Single-residue edits to a minibinder against a bacterial DUF6883 domain-containing protein

The target is a DUF6883 domain-containing protein from bacteria.

Target sequence: MQIPNFDLAIIEKSKIIDYLLNINHKRGGSKAKILLNYGYSPENWQQLESDIRKFHLNAEVSIIKETSYGIRYEIISEILTPIHKPLLMKSVWQIDKGTEIPRLITMIPE

Starting binder sequence: QSIEEIARKKLSKLSKEDLDELEKLYYGDIEKFEDEVYDYFKKVASGEILAKLIFMIESMRFDDVFEEVLEERKKQ

Predicted starting complex, target first:
Amino acid sequence: MQIPNFDLAIIEKSKIIDYLLNINHKRGGSKAKILLNYGYSPENWQQLESDIRKFHLNAEVSIIKETSYGIRYEIISEILTPIHKPLLMKSVWQIDKGTEIPRLITMIPE
Amino acid sequence: QSIEEIARKKLSKLSKEDLDELEKLYYGDIEKFEDEVYDYFKKVASGEILAKLIFMIESMRFDDVFEEVLEERKKQ
Repeated sequence: MQIPNFDLAIIEKSKIIDYLLNINHKRGGSKAKILLNYGYSPENWQQLESDIRKFHLNAEVSIIKETSYGIRYEIISEILTPIHKPLLMKSVWQIDKGTEIPRLITMIPE
Repeated sequence: QSIEEIARKKLSKLSKEDLDELEKLYYGDIEKFEDEVYDYFKKVASGEILAKLIFMIESMRFDDVFEEVLEERKKQ
């Protein structure tokens, strides 16, 4: 079962550029260091967005958590990265209470 | 003791009001949630333990730790 309205899912540009791919992030940028080692870059940030849609939003949901703030969906799936090596990642999505459109919360390498 | 247990103990010392605010951030603005937890850990840990706590904030296991703390709050 895929996330409801996965075709409409929101992935904010700032989440990709200012967080996921930001090696200078306040907290050390550990996710960015991993992602850059797999061939992603801020200059080609669209590739990461495209791969999240292709490999995670099209995948089956692994975990569903209902909360008073909405519904969280977790997807664990391999992404075939630009250097042609698979990277297992977890993505976290949320449909806020009273809404219907999922938004990307975070991505975490396994 | 594991870094997860250390994090759980430190988060459990926060007041109910502080945990309620963190819960709102956790579900509403995850990046600000992570910043607030980061600032808290800097106040209550140092050295290698602090480095491990900071690294764990963005790990898959931290979600479980924080959610356990929230559940324990309900018993208060």

All structures and binding effects described here come from calculation, not from experiment.

Round 1. The starting binder serves as the parent sequence, and the edit is leucine in place of Glu58, in its fourth helix. This glutamate forms a salt bridge with target Arg27 and rests against target Lys31. Predicted affinity decreases, and the edit is not kept. Leu58 touches both target residues, and binder Glu31 and Met60 pick up backbone hydrogen bonds to the target, but the salt bridge is gone. The new contacts apparently do not make up for the missing charge pair.

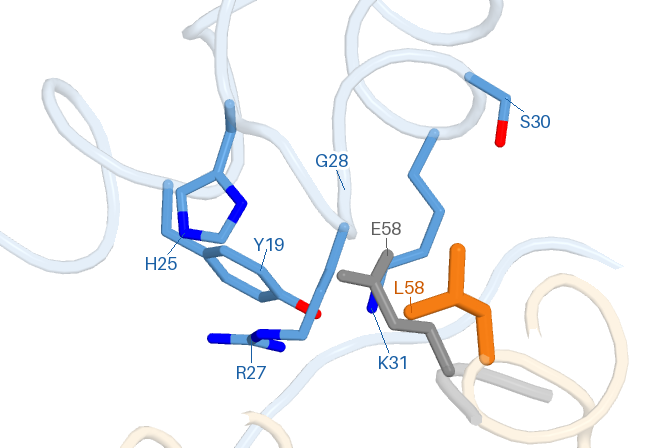
Leucine in place of Glu58 near target Tyr19, Arg27 and Lys31, with the old side chain in gray, the new one in orange and target residues in blue. Dashes in these pictures mark polar contacts in a single prediction; a bond that most other predictions lack is treated as absent in the text.

Round 2. Methionine in place of Glu58 puts a long, flexible, neutral side chain where the binder meets target Arg27 and Lys31. The variant ranks lower than the parent sequence and is set aside. Met58 retains contact only with target Lys31, while binder Asp63 gains a salt bridge to target Lys90. Methionine has roughly the reach of glutamate, so the likely deficit is charge.

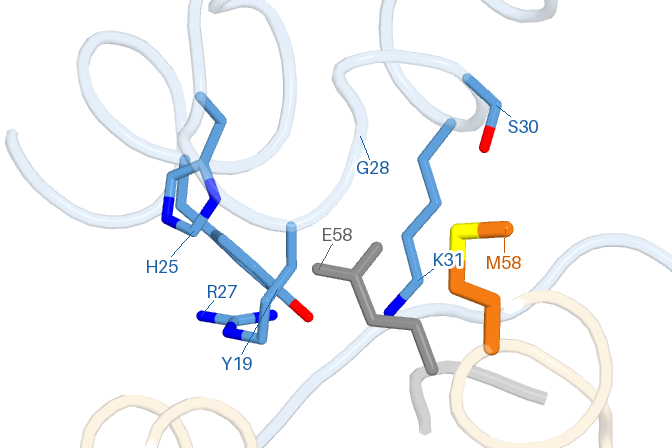
Methionine in place of Glu58, with target Arg27, Ser30 and Lys31.

Round 3. The edit is valine in place of Ile30, a residue of the binder's third helix that lies against target Ile105. Predicted affinity is essentially unchanged, and the parent sequence stands. Val30 still reaches target Ile105. Binder Gly28 and Glu31 gain backbone hydrogen bonds to target Arg103 and Arg27, respectively, while binder Tyr38 loses its packing against target Lys26. A branched hydrophobic residue one carbon smaller seems to serve about equally well.

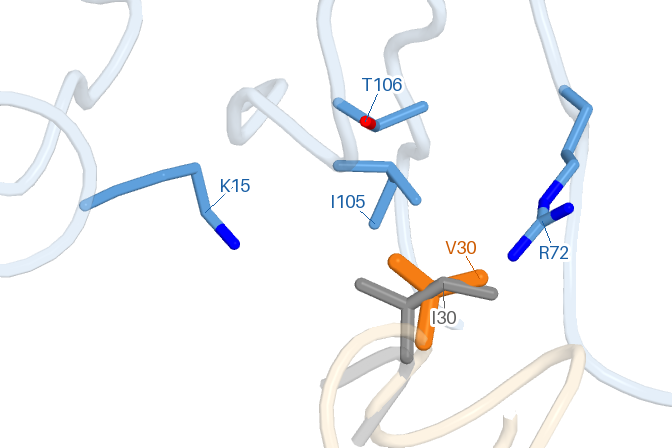
Valine in place of Ile30, with target Lys15, Arg72, Ile105 and Thr106.

Round 4. Glutamate in place of Ile30 brings a negative charge to the same contact with target Ile105. The calculation strongly disfavors this edit, which is dropped. The binder can no longer be placed reliably on the target, so no new contacts can be assigned. A plausible cause is the cost of stripping water from a carboxylate to set it against a hydrophobic side chain.

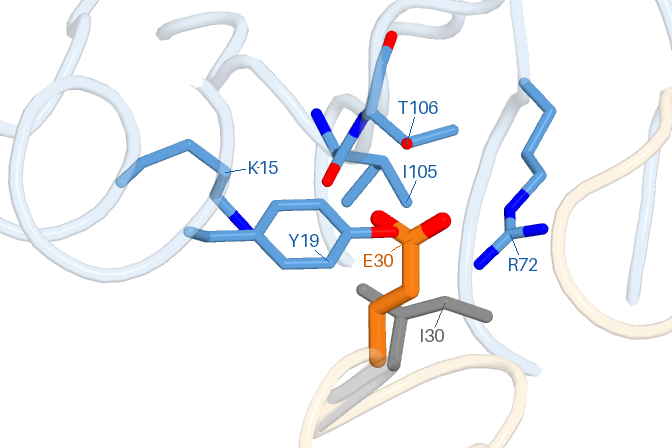
Glutamate in place of Ile30, with the variant overlaid on the parent's pose near target Lys15, Ile105 and Thr106.

Round 5. The binder's third helix receives tryptophan in place of Asp39, which only grazes target Lys26. The result is a predicted loss, so aspartate stays. Trp39 finds no lasting partner on the target, and its large ring adds nothing to the interface. Removing an acid near the lysine may weaken electrostatic attraction, although so slight a contact does not clearly explain the result.

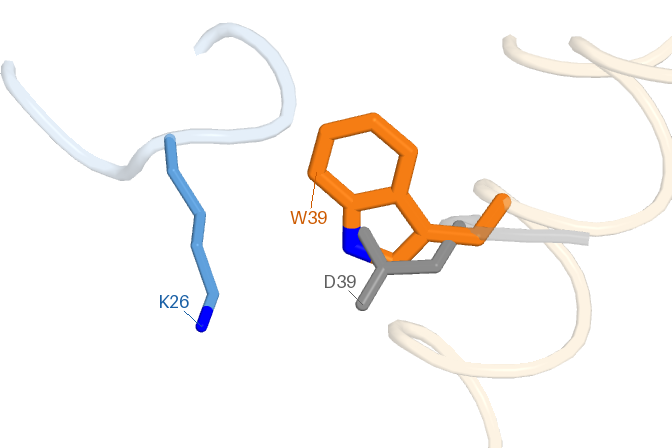
Tryptophan in place of Asp39, with target Lys26.

Round 6. Glutamate in place of Asp63 lengthens an acidic side chain in the binder's fifth helix that has no persistent contact with the target. The variant ranks about level with the parent sequence and is not adopted. Glu63 forms a salt bridge with target Lys90 but also comes close to target Glu74. The attraction and the repulsion may roughly cancel.

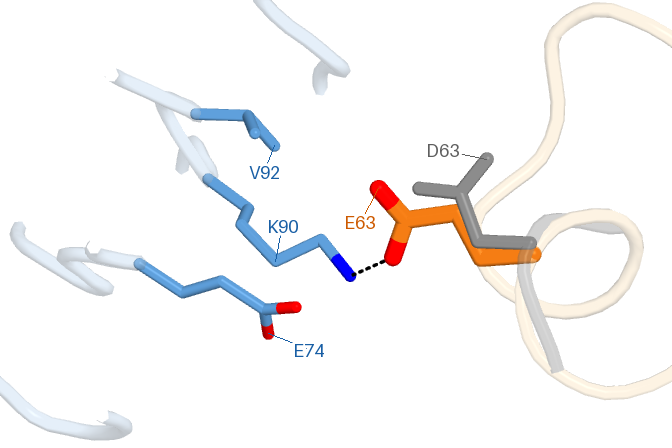
Glutamate in place of Asp63, with target Glu74, Lys90 and Val92.

Round 7. The edit is aspartate in place of Tyr26, in the binder's second helix, where the tyrosine's backbone makes a hydrogen bond to target Arg72. Predicted affinity decreases sharply, and tyrosine is retained. No dependable bound arrangement emerges for the variant. Since aspartate has the same backbone groups, the hydrogen bond alone does not explain this. The aromatic ring may help hold this segment in position, and aspartate is also generally less comfortable in a helix.

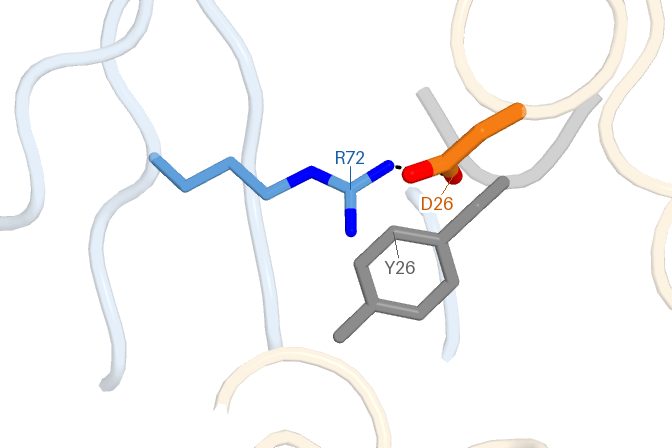
Aspartate in place of Tyr26, with target Arg72.

Round 8. Arginine in place of Asp35 reverses a charge in the binder's third helix. The aspartate lies against target Lys26 and forms a salt bridge with target Arg27. This variant is expected to be a much weaker binder and is discarded. Its position on the target is too uncertain for contacts to be described. Most likely, the edit turns attraction into repulsion beside two adjacent basic residues of a target loop.

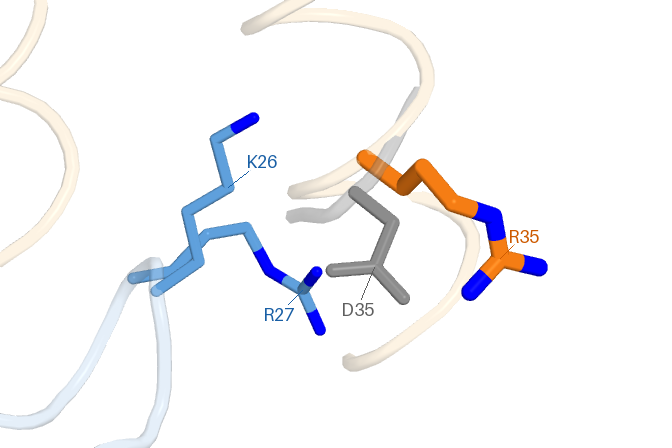
Arginine in place of Asp35, with target Lys26 and Arg27.

Round 9. Tyrosine in place of Glu58 introduces a polar aromatic ring where the binder has a salt bridge to target Arg27 and a contact with target Lys31. The edit is disfavored by the calculation and is not carried forward. Tyr58 hydrogen-bonds to target Arg27 and lies against that residue, Ser30 and Lys31, while binder Glu34 gains a salt bridge to target Lys31. As with leucine and methionine, neutral contacts appear unable to replace the charge pair, even when they include a hydrogen bond.

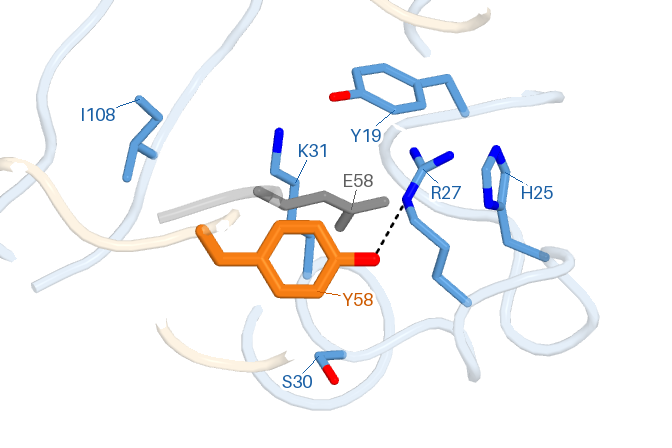
Tyrosine in place of Glu58, with target Tyr19, Arg27, Ser30 and Lys31.

Round 10. The binder's second helix receives serine in place of Tyr27. The tyrosine sits among target Thr67, Tyr69 and Arg72, and its backbone hydrogen-bonds to target Gln94 and Arg103. A large predicted loss follows, leaving the parent sequence as it was. Of those partners, Ser27 keeps only Tyr69, and the binder shifts on the target. Binder Glu23 and Lys24 leave target Tyr69, and binder Tyr26 loses its bond to target Arg72, though some new contacts form elsewhere. The ring of Tyr27 probably anchors this helix in a way that a small hydroxyl-bearing side chain cannot.

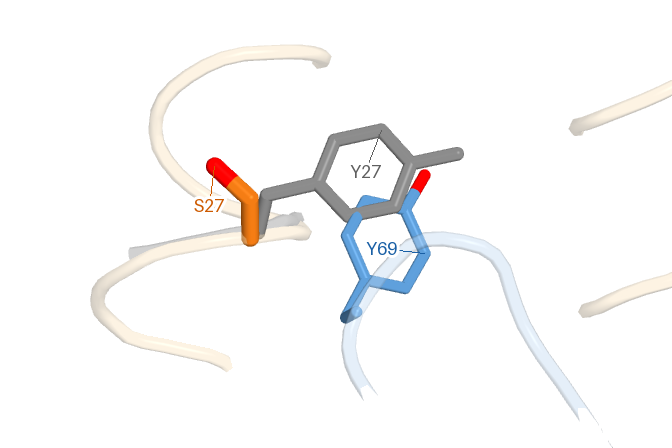
Serine in place of Tyr27 near target Tyr69, with the parent binder overlaid on the variant's pose.

Round 11. Glycine in place of Met60 removes a side chain from the loop between the binder's fourth and fifth helices, where it contacts target Lys90, Ile108 and Glu110. Predicted affinity increases, and the variant becomes the parent sequence. Gly60 only brushes target Lys90 and Ile108, but other contacts rearrange. Binder Glu58 gains a hydrogen bond to target Tyr19 and moves its packing from target Lys31 to Arg27. Binder Asp64 forms a salt bridge with target Lys65, while binder Glu31 loses contact with target Lys15 and Tyr19. A smaller, more flexible loop residue may let the flanking helices settle better against the target.

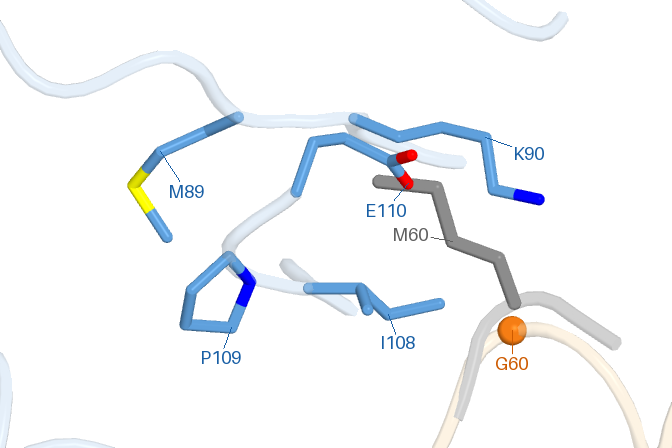
Glycine in place of Met60, with target Lys90, Ile108 and Glu110.

Round 12. Tyrosine in place of Ile30 enlarges the binder side chain that rests on target Ile105. The edit is favored by the calculation and joins Gly60 in the parent sequence. Tyr30 contacts both Ile105 and Thr106 of the target. Binder Glu31 recovers its salt bridge to target Lys15, and binder Tyr38 hydrogen-bonds to the backbone of target Lys26, although binder Lys24 parts from target Tyr69. The ring probably helps by covering more of the target strand without bringing a charge to it.

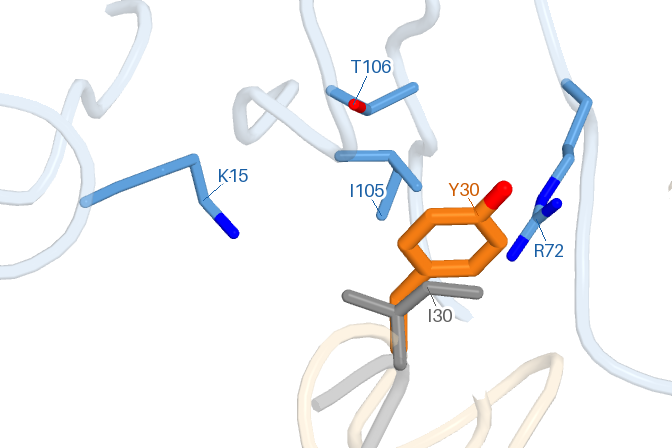
Tyrosine in place of Ile30, with target Lys15, Arg72, Ile105 and Thr106.

Round 13. Methionine in place of Glu58 is now tested alongside Gly60 and Tyr30. In this setting the glutamate hydrogen-bonds to target Tyr19 and lies against target Arg27, with which it forms a salt bridge. The variant ranks lower, and Glu58 remains. Met58 touches the arginine but makes neither polar interaction. Binder Glu34 takes up a hydrogen bond to target Tyr19, while binder Asp35 and Tyr38 give up interactions with target Lys26. The preference for an acid at position 58 seems to persist in the rearranged interface.

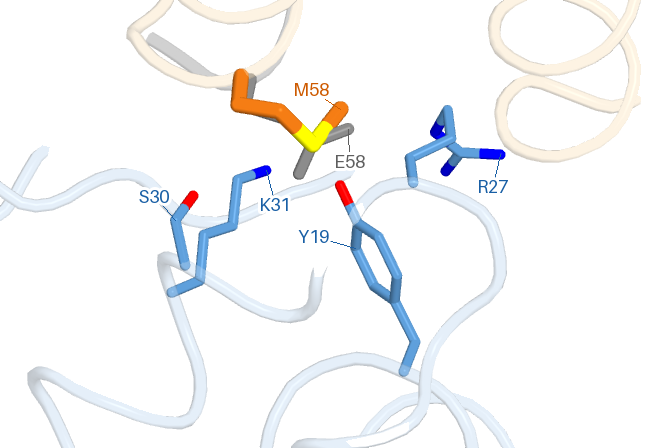
Methionine in place of Glu58, with target Tyr19, Arg27, Ser30 and Lys31.

Round 14. The edit is lysine in place of Arg61, a residue of the binder's fifth helix that does not consistently touch the target. The calculation shows no clear preference, so arginine stays. Lys61 likewise has no stable partner on the target. An exchange that preserves charge outside the contact surface presumably changes little that the target encounters.

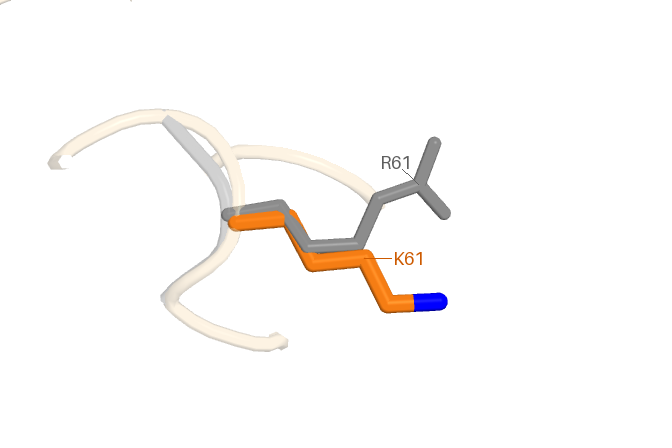
Lysine in place of Arg61, with no target residue near enough to be shown.

Round 15. Arginine in place of Glu67 changes the sign of a charge in the binder's fifth helix that is paired with target Lys65. The variant ranks far lower than the parent sequence and is not kept. Arg67 sits near the positive charges of target Lys65 and Arg72, and binder Asp63 approaches the negative charge of target Glu74. The lost pairing and added repulsion probably outweigh a new salt bridge between binder Glu58 and target Lys31.

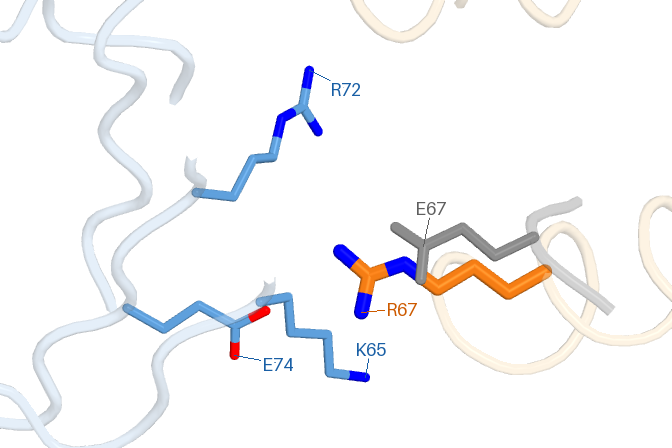
Arginine in place of Glu67, with target Lys65, Arg72 and Glu74.

Round 16. Aspartate in place of Glu23 shortens a side chain in the binder's second helix that leans on target Tyr69. The edited sequence is expected to be a weaker binder, so glutamate is retained. Asp23 still touches target Tyr69, but the side chain of binder Tyr26 loses a hydrogen bond to target Arg72. The effect may therefore be indirect, with the shorter residue, less suited to a helix, disturbing its neighbor one turn away.

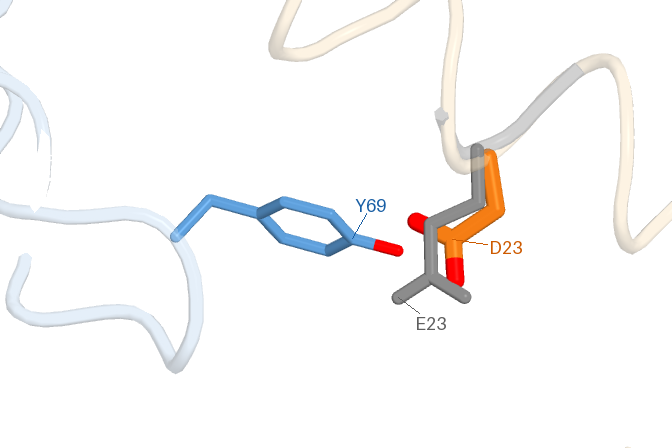
Aspartate in place of Glu23, with target Tyr69.

Round 17. The binder's third helix receives leucine in place of Glu31, which forms a salt bridge with target Lys15 and contacts target Tyr19. Predicted affinity stays about the same, and the edit is not adopted. Leu31 lies against both target residues without the salt bridge. Hydrophobic contact with the lysine's carbon chain and the tyrosine ring may compensate for the lost charge pair.

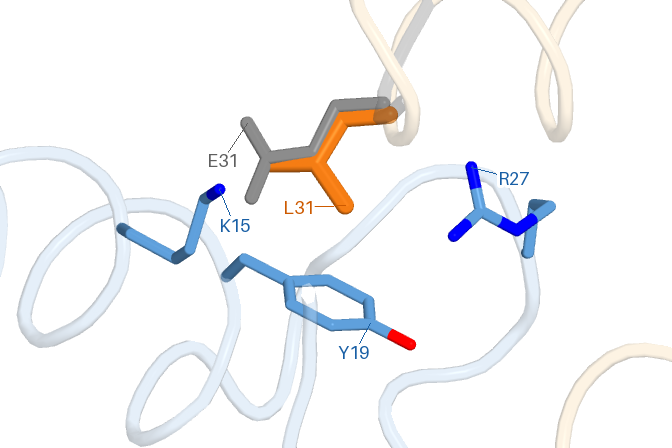
Leucine in place of Glu31, with target Lys15, Tyr19 and Arg27.

The best design is the one from round 12, with glycine in place of Met60 and tyrosine in place of Ile30. It ranks far higher than the starting binder, and its interface is predicted with confidence.

Final binder sequence: QSIEEIARKKLSKLSKEDLDELEKLYYGDYEKFEDEVYDYFKKVASGEILAKLIFMIESGRFDDVFEEVLEERKKQ

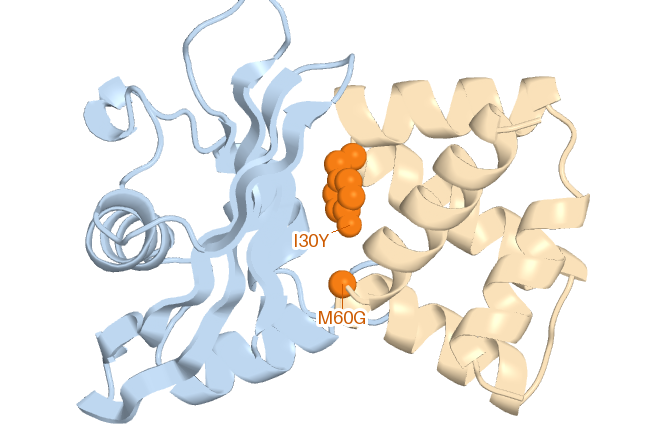
The whole final complex, with the target in pale blue, the binder in pale orange and the side chains that differ from the start as orange spheres.

The predictions favor a binder that presents acids to this target's basic residues. Binder Asp35 and Glu58 pair with target Arg27, and binder Glu67 pairs with target Lys65. Arginine at position 35 or 67 brings a large predicted loss, and leucine, methionine and tyrosine all rank below glutamate at position 58. Binder Asp39, which pairs with target Lys26 in the final model, is preferred to tryptophan. Binder Glu34, Tyr38 and Asp64 also contact these basic patches, but no edit tests them. Not every salt bridge appears necessary, since leucine is tolerated at binder position 31 and a new pairing from position 63, close to target Glu74, gives no predicted gain.

The predictions also favor aromatic residues at binder positions 26, 27 and 30. Tyr26 engages target Arg72, Tyr27 sits among target Thr67, Tyr69 and Arg72, and Tyr30 covers target Ile105 and Thr106, ranking above isoleucine. Nearby, binder position 23 does better with glutamate than with aspartate, while loop position 60 does better with glycine than with methionine despite less direct contact. The changes most strongly disfavored are an acid at binder position 26 or 30, a side chain as small as serine at position 27, and a positive charge facing target Lys26, Arg27 or Lys65.